# Mutating a minibinder against a CENP-V/GFA domain-containing protein

The target was a CENP-V/GFA domain-containing protein from Gammaproteobacteria.

Target sequence: MNTGSCLCGKVTYQIKGALGDVRYCYCETCRKASGSAFSANAKIPQQHFTLLRGWESLSRYESRPGKYRYFCSCCGSPIYVTVREEPDLVRVRLGGLNFEPETAITAHMWVDEKPLWHVIHDDPPQYPDVYDGSLD

Starting binder sequence: DDVTFLKLASNIKNAEELKKALIEKIGVDFEPKMVQDSVEDFSEFRAYGTYEQDGKRYEAFAEGWARKKDGKTETFNQGVVDEIK

Predicted structure:
Amino acid sequence: MNTGSCLCGKVTYQIKGALGDVRYCYCETCRKASGSAFSANAKIPQQHFTLLRGWESLSRYESRPGKYRYFCSCCGSPIYVTVREEPDLVRVRLGGLNFEPETAITAHMWVDEKPLWHVIHDDPPQYPDVYDGSLD
Amino acid sequence: DDVTFLKLASNIKNAEELKKALIEKIGVDFEPKMVQDSVEDFSEFRAYGTYEQDGKRYEAFAEGWARKKDGKTETFNQGVVDEIK
């Protein structure tokens, strides 16, 4: 069973199927939410992402109207993001996965906001803003 | 010990319907908490709680959303039950 969890283990979830496109987002909000130069995300169908435990330890921050960034209130680990306009999708933070996905990153998003101390060394396409008009 | 995935009614439109469906599916009298956030034609909701059955404790969780679009209502829900300890 392909699972993920927060650092303290209170929040756990299951992922069904392949992750598909994994994207790095360099926008300021993603950097501050992850504590990194980027966040690594997969946008998957909601029915492929199921919380298993820790729903009372799951908090959210509304970073803009209708965009919710879920994290563990105990340890702070980012878990996933939802956007109201796309309720059938979940943006999973890959750092919590307890398995090795068989997919590689397919795009770098918001490269115009990438910090200078980080250098991109791989070949996937780089986009100055959103890849496909997503509401990130 | 193992997580049980629940199949609830497919046309649940709010937290009260979700709560009712969760209670009916589990078949034990318990009082789930509800959370709902509604903006115009979109609602998202959760129902959750703990119960005891046959000397064991369980937690139940369900979530869903409903959206009116082009005169039709789209819905989604999912739920799980897991034994505590």

All structures and outcomes described here were computed from models of the binding interface, and none was measured.

## Candidate 1: E to L at position 63

Changing E to L at position 63, in the binder's third strand, lowered predicted affinity. The glutamate had only grazed target Q46, while the leucine packed against target W55. However, hydrogen bonds disappeared between binder R46 and target Y80, binder Q78 and target T50, and the binder's E83 backbone and target R53. These losses may have outweighed the added packing. The starting design remained the incumbent, the best design so far.

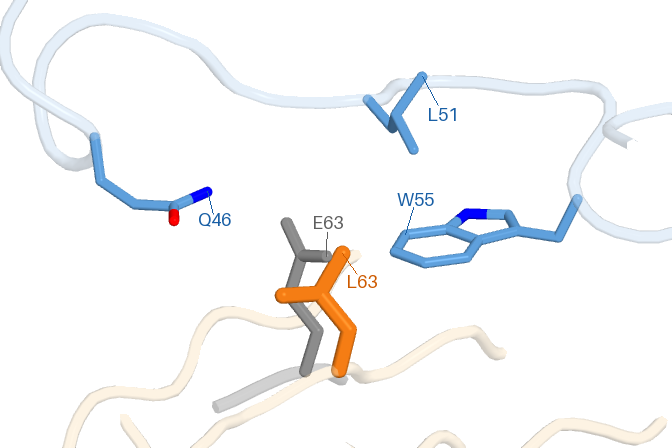
E to L at position 63 with target Q46, L51 and W55; close-ups show the old side chain in gray, the new in orange and target residues in blue. Only one of the repeated predictions is pictured each time, with dashes for its possible hydrogen bonds; the text counts only contacts that most of the models share.

## Candidate 2: F to I at position 5, R to P at 46, Y to A at 48, E to T at 52

Together, these mutations caused a large predicted loss, and the binder could no longer be placed reliably. Binder F5 had packed against target T50 and L52. In the second strand, R46 had hydrogen-bonded to target Y80, Y48 had covered target W55 and E56, and E52 had no lasting contact. Proline lacks a backbone NH and may have disrupted the sheet, but no mutation could be blamed individually.

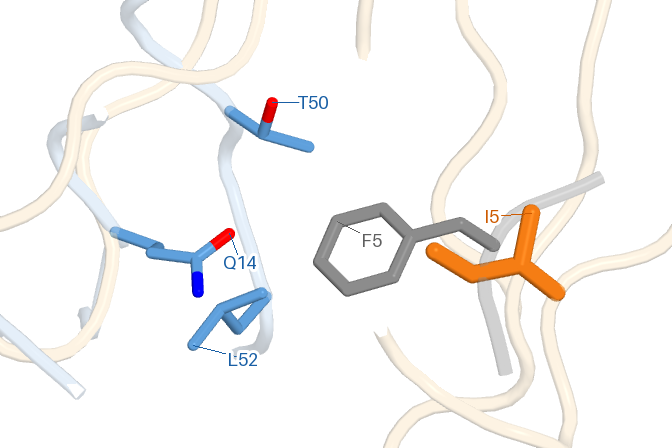
F to I at position 5 with target Q14, T50 and L52, the variant overlaid on the earlier design's pose.

## Candidate 3: D to H at position 82

The predicted effect of D to H at position 82, in the fourth strand, was positive. The aspartate's salt bridge with target R53 gave way to histidine packing against the same arginine, and the backbone hydrogen bond from binder E83 was lost. A ring can lie along arginine's flat guanidinium group, which may have suited this spot better than an opposite charge. This candidate became the incumbent.

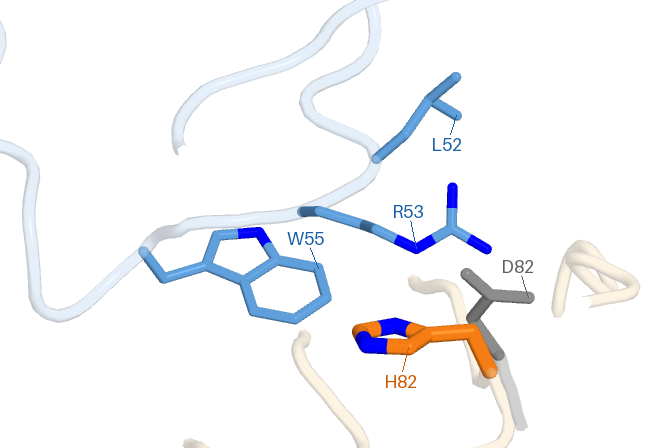
D to H at position 82 with target L52, R53 and W55.

## Candidate 4: D to E at position 2, V to P at 80

This pair made the binder much less likely to bind, by the model, and was dropped. Neither acid at loop position 2 held a steady contact. In the fourth strand, V80 had rested against target L52 and W55, whereas proline met target T50, and binder Q78 lost its hydrogen bond to that threonine. Strand distortion by proline was a plausible cause, though it was not tested alone.

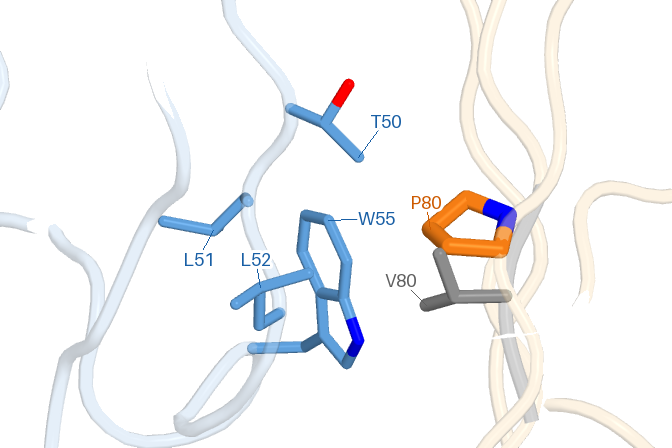
V to P at position 80 with target T50, L51, L52 and W55.

## Candidate 5: F to L at position 76

Predicted affinity fell sharply with F to L at position 76, also in the fourth strand. Like the phenylalanine, the leucine packed against target Q46 and Q47, although binder V80 lost contact with target L52. The contacts hardly explained so large a fall. Perhaps a broad, flat ring fitted the glutamines better than a branched side chain. F76 stayed.

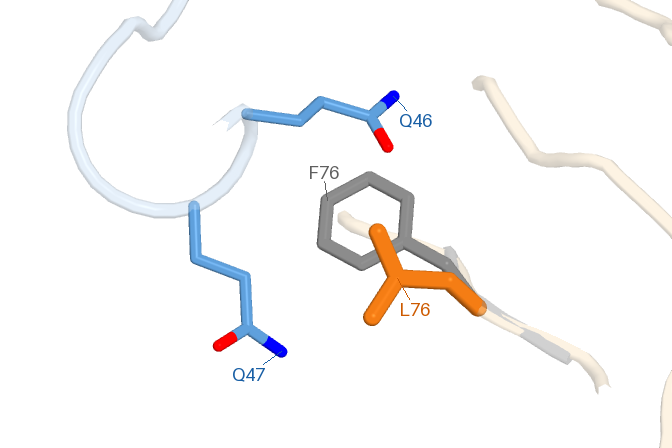
F to L at position 76 with target Q46 and Q47.

## Candidate 6: D to P at position 1, F to Y at 5, W to Y at 65, V to I at 80

The combination was a far poorer predicted binder than the incumbent. In the third strand, W65 had hydrogen-bonded to target Q46 and the backbone of target P87. Tyrosine still packed there but lacked those bonds. Binder P1 gave up a salt bridge to target R53, and I80 touched target T50 and L52 but not W55. A new hydrogen bond from binder Y5 to target Q14 and a salt bridge from binder E59 to target R53 apparently could not compensate.

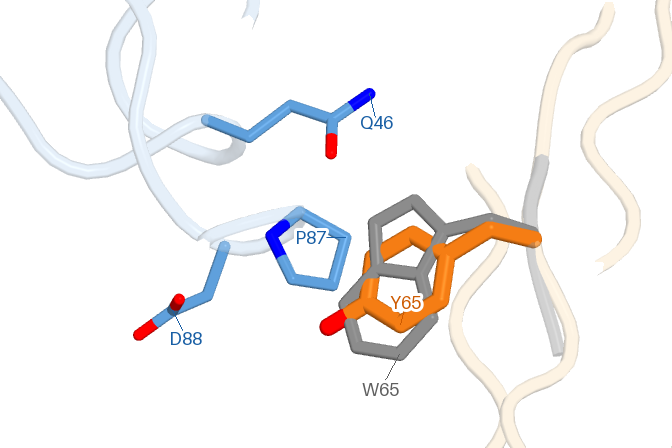
W to Y at position 65 with target Q46, P87 and D88.

## Candidate 7: D to Y at position 1, D to I at 37

Replacing these aspartates gave a predicted loss, so both were retained. Binder D1 had formed a salt bridge with target R53, and the tyrosine instead packed against target T12, L52 and R53. In the first strand, D37 had paired with target R60 and hydrogen-bonded to target Y68, whereas isoleucine merely packed against R60. At least one of these arginines probably preferred an acidic partner.

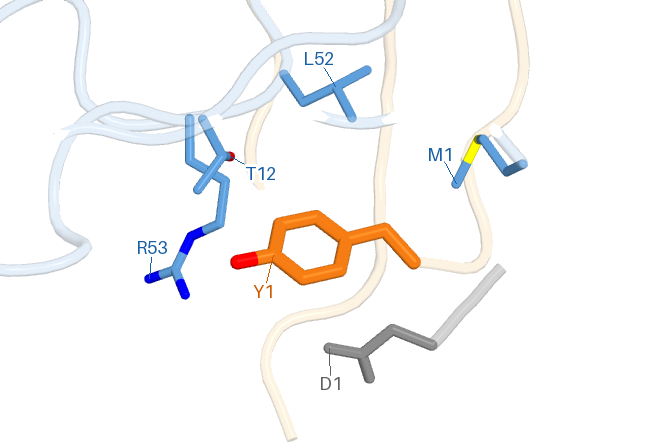
D to Y at position 1 with target M1, T12, L52 and R53, the old binder overlaid on the new pose.

## Candidate 8: E to D at position 44, R to E at 67

By the model, this candidate was less likely to bind than the incumbent. The shorter acid at position 44, in the second strand, kept the salt bridge to target R60. In the third strand, R67 had hydrogen-bonded to the backbone of target E85 and packed against target P87, but glutamate only brushed P87. It cannot donate a hydrogen bond to a backbone carbonyl, which made position 67 the likelier cause.

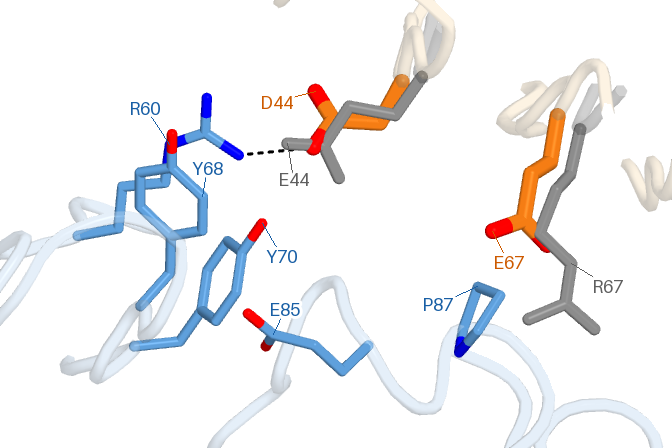
E to D at position 44 and R to E at 67 with target R60, Y68, Y70, E85 and P87.

## Candidate 9: D to E at position 1, E to Q at 63, Q to V at 78, V to E at 80

The predicted effect was strongly negative, leaving no trustworthy binding arrangement. Binder D1 had paired with target R53, and E63 had been peripheral. In the fourth strand, Q78 had hydrogen-bonded to target T50 and the backbone of target F49, which valine's side chain cannot do. Glutamate at position 80 introduced a charge where valine had met nonpolar target L52 and W55. Either strand mutation could have been damaging.

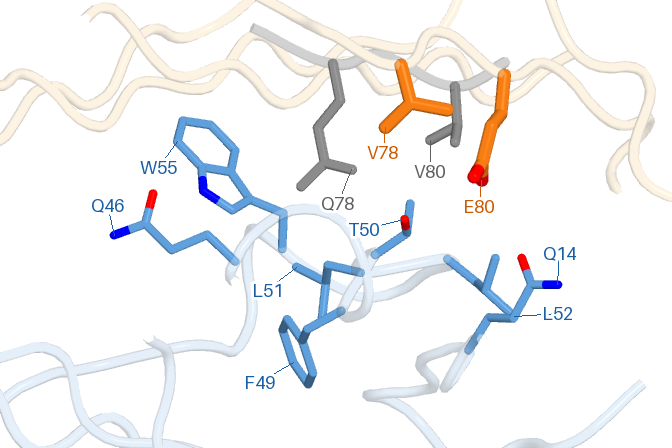
V to E at position 80 and Q to V at 78 with target Q14, Q46, F49, T50, L51, L52 and W55.

## Candidate 10: F to D at position 5, E to D at 44, R to Y at 67, V to A at 80

A large predicted loss followed, and the incumbent stood. Binder D5 traded packing on target T50 and L52 for a salt bridge with target K16, while D44 still paired with target R60. Binder Y67 lost the hydrogen bond to the target's E85 backbone, A80 scarcely reached target T50, and H82 stopped packing against target R53. The new charge pairs, including binder E40 with target R84, seemed a poor substitute for close fit.

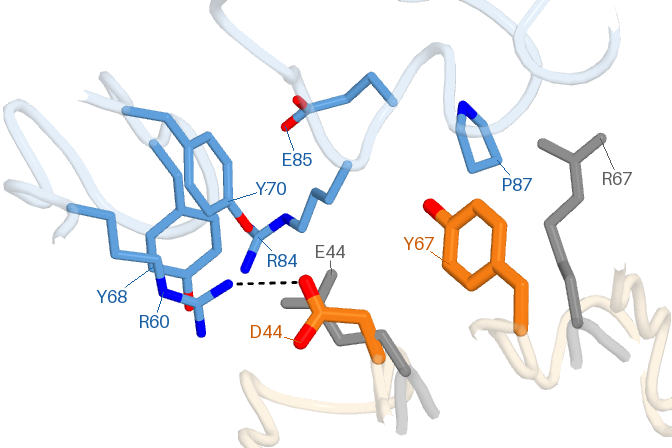
E to D at position 44 and R to Y at 67 with target R60, Y68, Y70, R84, E85 and P87.

## Candidate 11: F to I at position 5, A to P at 9

Predicted affinity rose with these loop mutations, and the candidate became the incumbent. Isoleucine only skimmed target Q14, T50 and L52, a lighter contact than phenylalanine's, and position 9 made no steady contact before or after. Binder Y48 gained packing on target W55, but so had several poorer candidates. The contacts thus left the gain unexplained, though proline may have stiffened the loop. The result also suggested that I5 had not by itself caused candidate 2's loss.

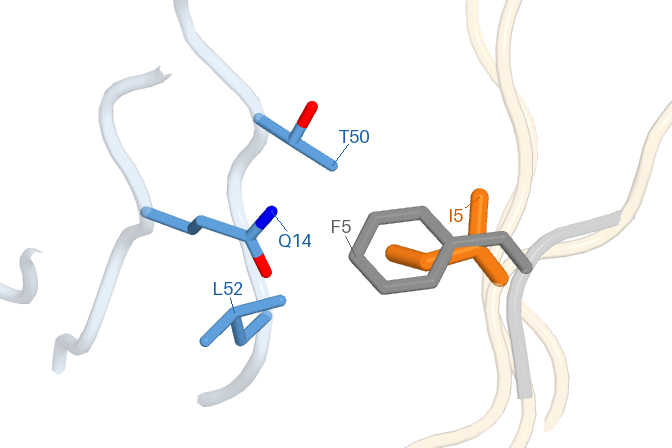
F to I at position 5 with target Q14, T50 and L52.

## Candidate 12: E to Q at position 17, V to E at 35, D to E at 37, E to L at 63

This set made a better predicted binder and replaced the incumbent. Position 17 in the helix and position 35 in the first strand had no stable target contacts. The longer E37 preserved the salt bridge to target R60, and L63 just touched target Q46. Binder Q78 exchanged its hydrogen bond to target T50 for one to the backbone of target L51, possibly seating the strand better. Since L63 alone had been unfavorable in candidate 1, either its effect depended on context or the other mutations outweighed it.

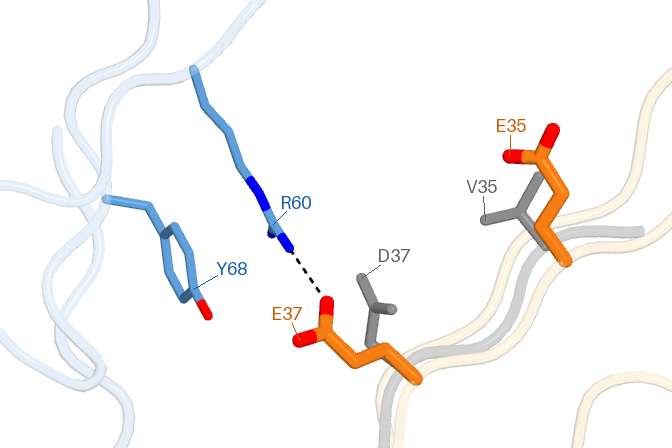
D to E at position 37 and V to E at 35 with target R60 and Y68.

## Candidate 13: F to L at position 61, N to A at 77

These mutations lowered predicted affinity and were discarded. Position 77 had no steady target contact, and L61 in the third strand still packed against target L51 and W55. However, binder Q78 lost its hydrogen bonds to the target's F49 and L51 backbone, and binder E59 lost its bond to target W55. Binder R46 also approached the like-charged target R60. The phenylalanine ring may have helped hold the interface in alignment.

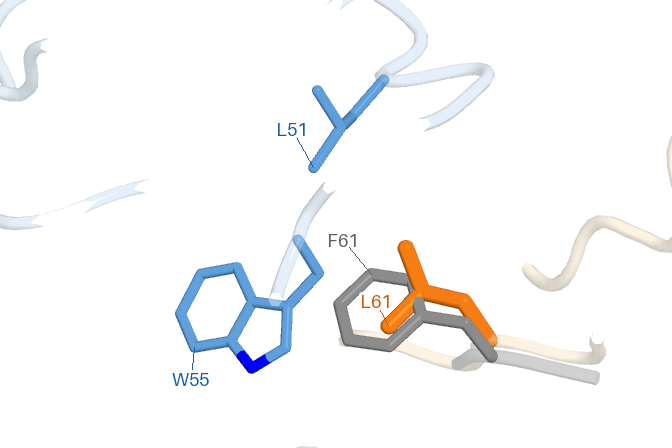
F to L at position 61 with target L51 and W55.

## Candidate 14: V to Y at position 3, E to H at 59, W to H at 65, R to H at 67

Predicted affinity dropped steeply, and none of these was kept. Binder H65 preserved the hydrogen bond to target Q46 but lost tryptophan's hold on target P87 and D88. Binder H67 packed against P87 without bonding to the target's E85 backbone, and H59 lost the hydrogen bond to target W55. Binder Y3 gained one to target Q14, while D1 lost its salt bridge to target R53. The histidines at 65 and 67 were probably too short to grip the target's loop.

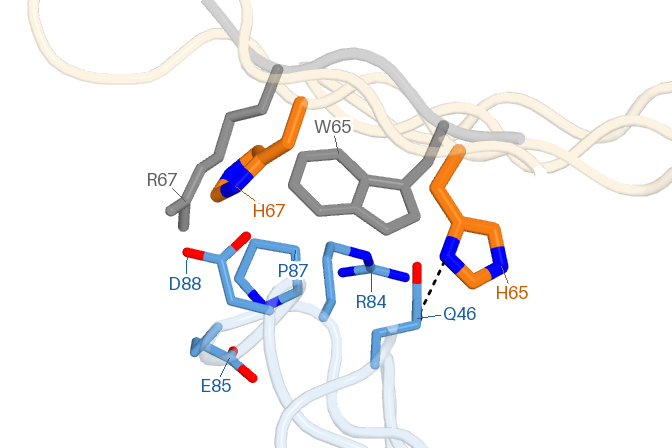
W to H at position 65 and R to H at 67 with target Q46, R84, E85, P87 and D88.

## Candidate 15: K to E at position 25

Reversing the charge with K to E at position 25 left predicted affinity essentially unchanged. Neither side chain made steady contact with the target from this helical position, which probably explained the indifference. The incumbent kept its lysine.

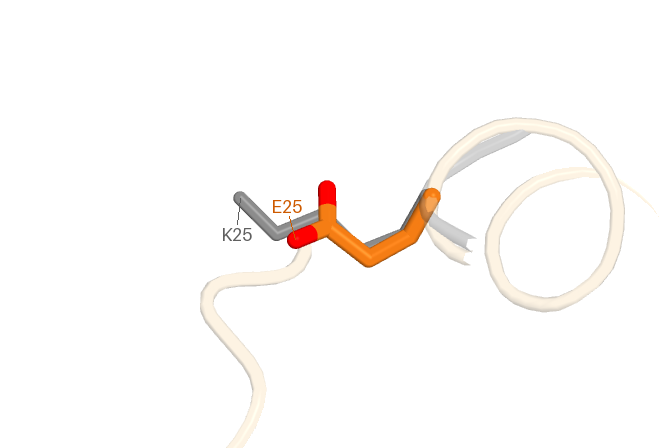
K to E at position 25, with no target residue near enough to draw.

## Candidate 16: Q to K at position 53

The predicted effect of Q to K at binder position 53 was neutral. This second-strand position did not engage the target with either residue, so the added charge presumably had no partner to attract or repel. The mutation was not carried forward.

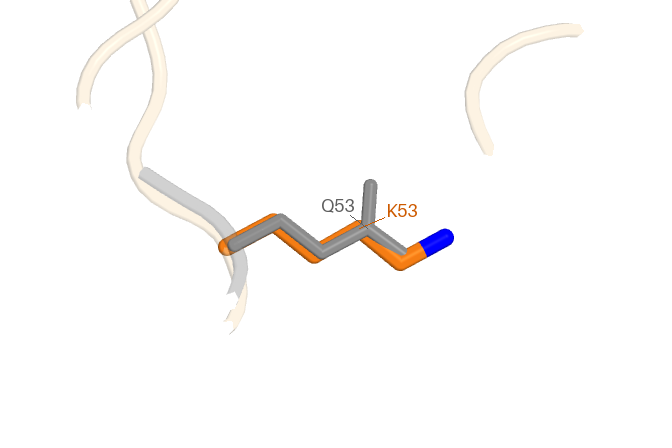
Q to K at position 53, with no target residue near enough to draw.

## Candidate 17: F to I at position 76

With F to I at position 76, the design was a poorer predicted binder, and the incumbent remained. Isoleucine packed against target Q46 and Q47, as phenylalanine had, so the contacts alone did not explain the loss. Together with candidate 5, it suggested that the ring's shape mattered beyond simple hydrophobicity.

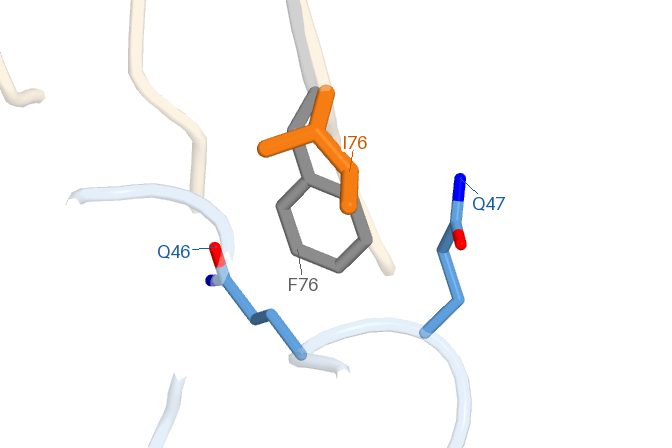
F to I at position 76 with target Q46 and Q47.

## The final design and what the target wanted

Candidate 12 was the best overall, a far better predicted binder than the start, with a confidently modelled interface. It carried I5, P9, Q17, E35, E37, L63 and H82.

Final binder sequence: DDVTILKLPSNIKNAEQLKKALIEKIGVDFEPKMEQESVEDFSEFRAYGTYEQDGKRYEAFALGWARKKDGKTETFNQGVVHEIK

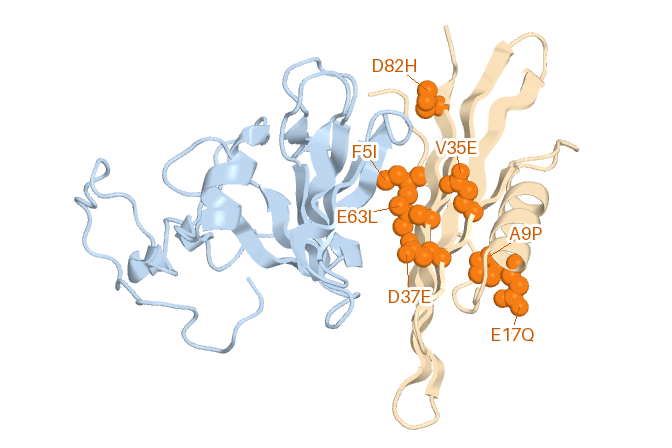
The final complex, with the target in pale blue, the binder in pale orange and side chains that differ from the start as orange spheres.

The predictions favored an interface carried mainly by the binder's strands. Single mutations gave the clearest evidence: phenylalanine at 76 against target Q46 and Q47, and histidine at 82, which finally both packed against and hydrogen-bonded to target R53.

Combined mutations and the final contacts supported the rest less directly. Aromatic Y48 and F61 covered target W55, while V39 and F42 packed against target R84. The target's loop from E85 to D88 suited large hydrogen-bond donors, W65 and R67. Binder Q78 supplied an amide for the target's F49 and L51 backbone. Acids at 37 and 44 paired with target R60, and those at 1 and 2 with target R53.

The predictions argued against aliphatic replacements for F76 and, less certainly, against shrinking F61, W65 or R67 or putting proline in a strand. Every candidate that replaced V80 fared much worse, though always with other mutations present. New salt bridges did not make up for lost fit, and charge changes at noncontacting positions 25 and 53 offered no predicted benefit.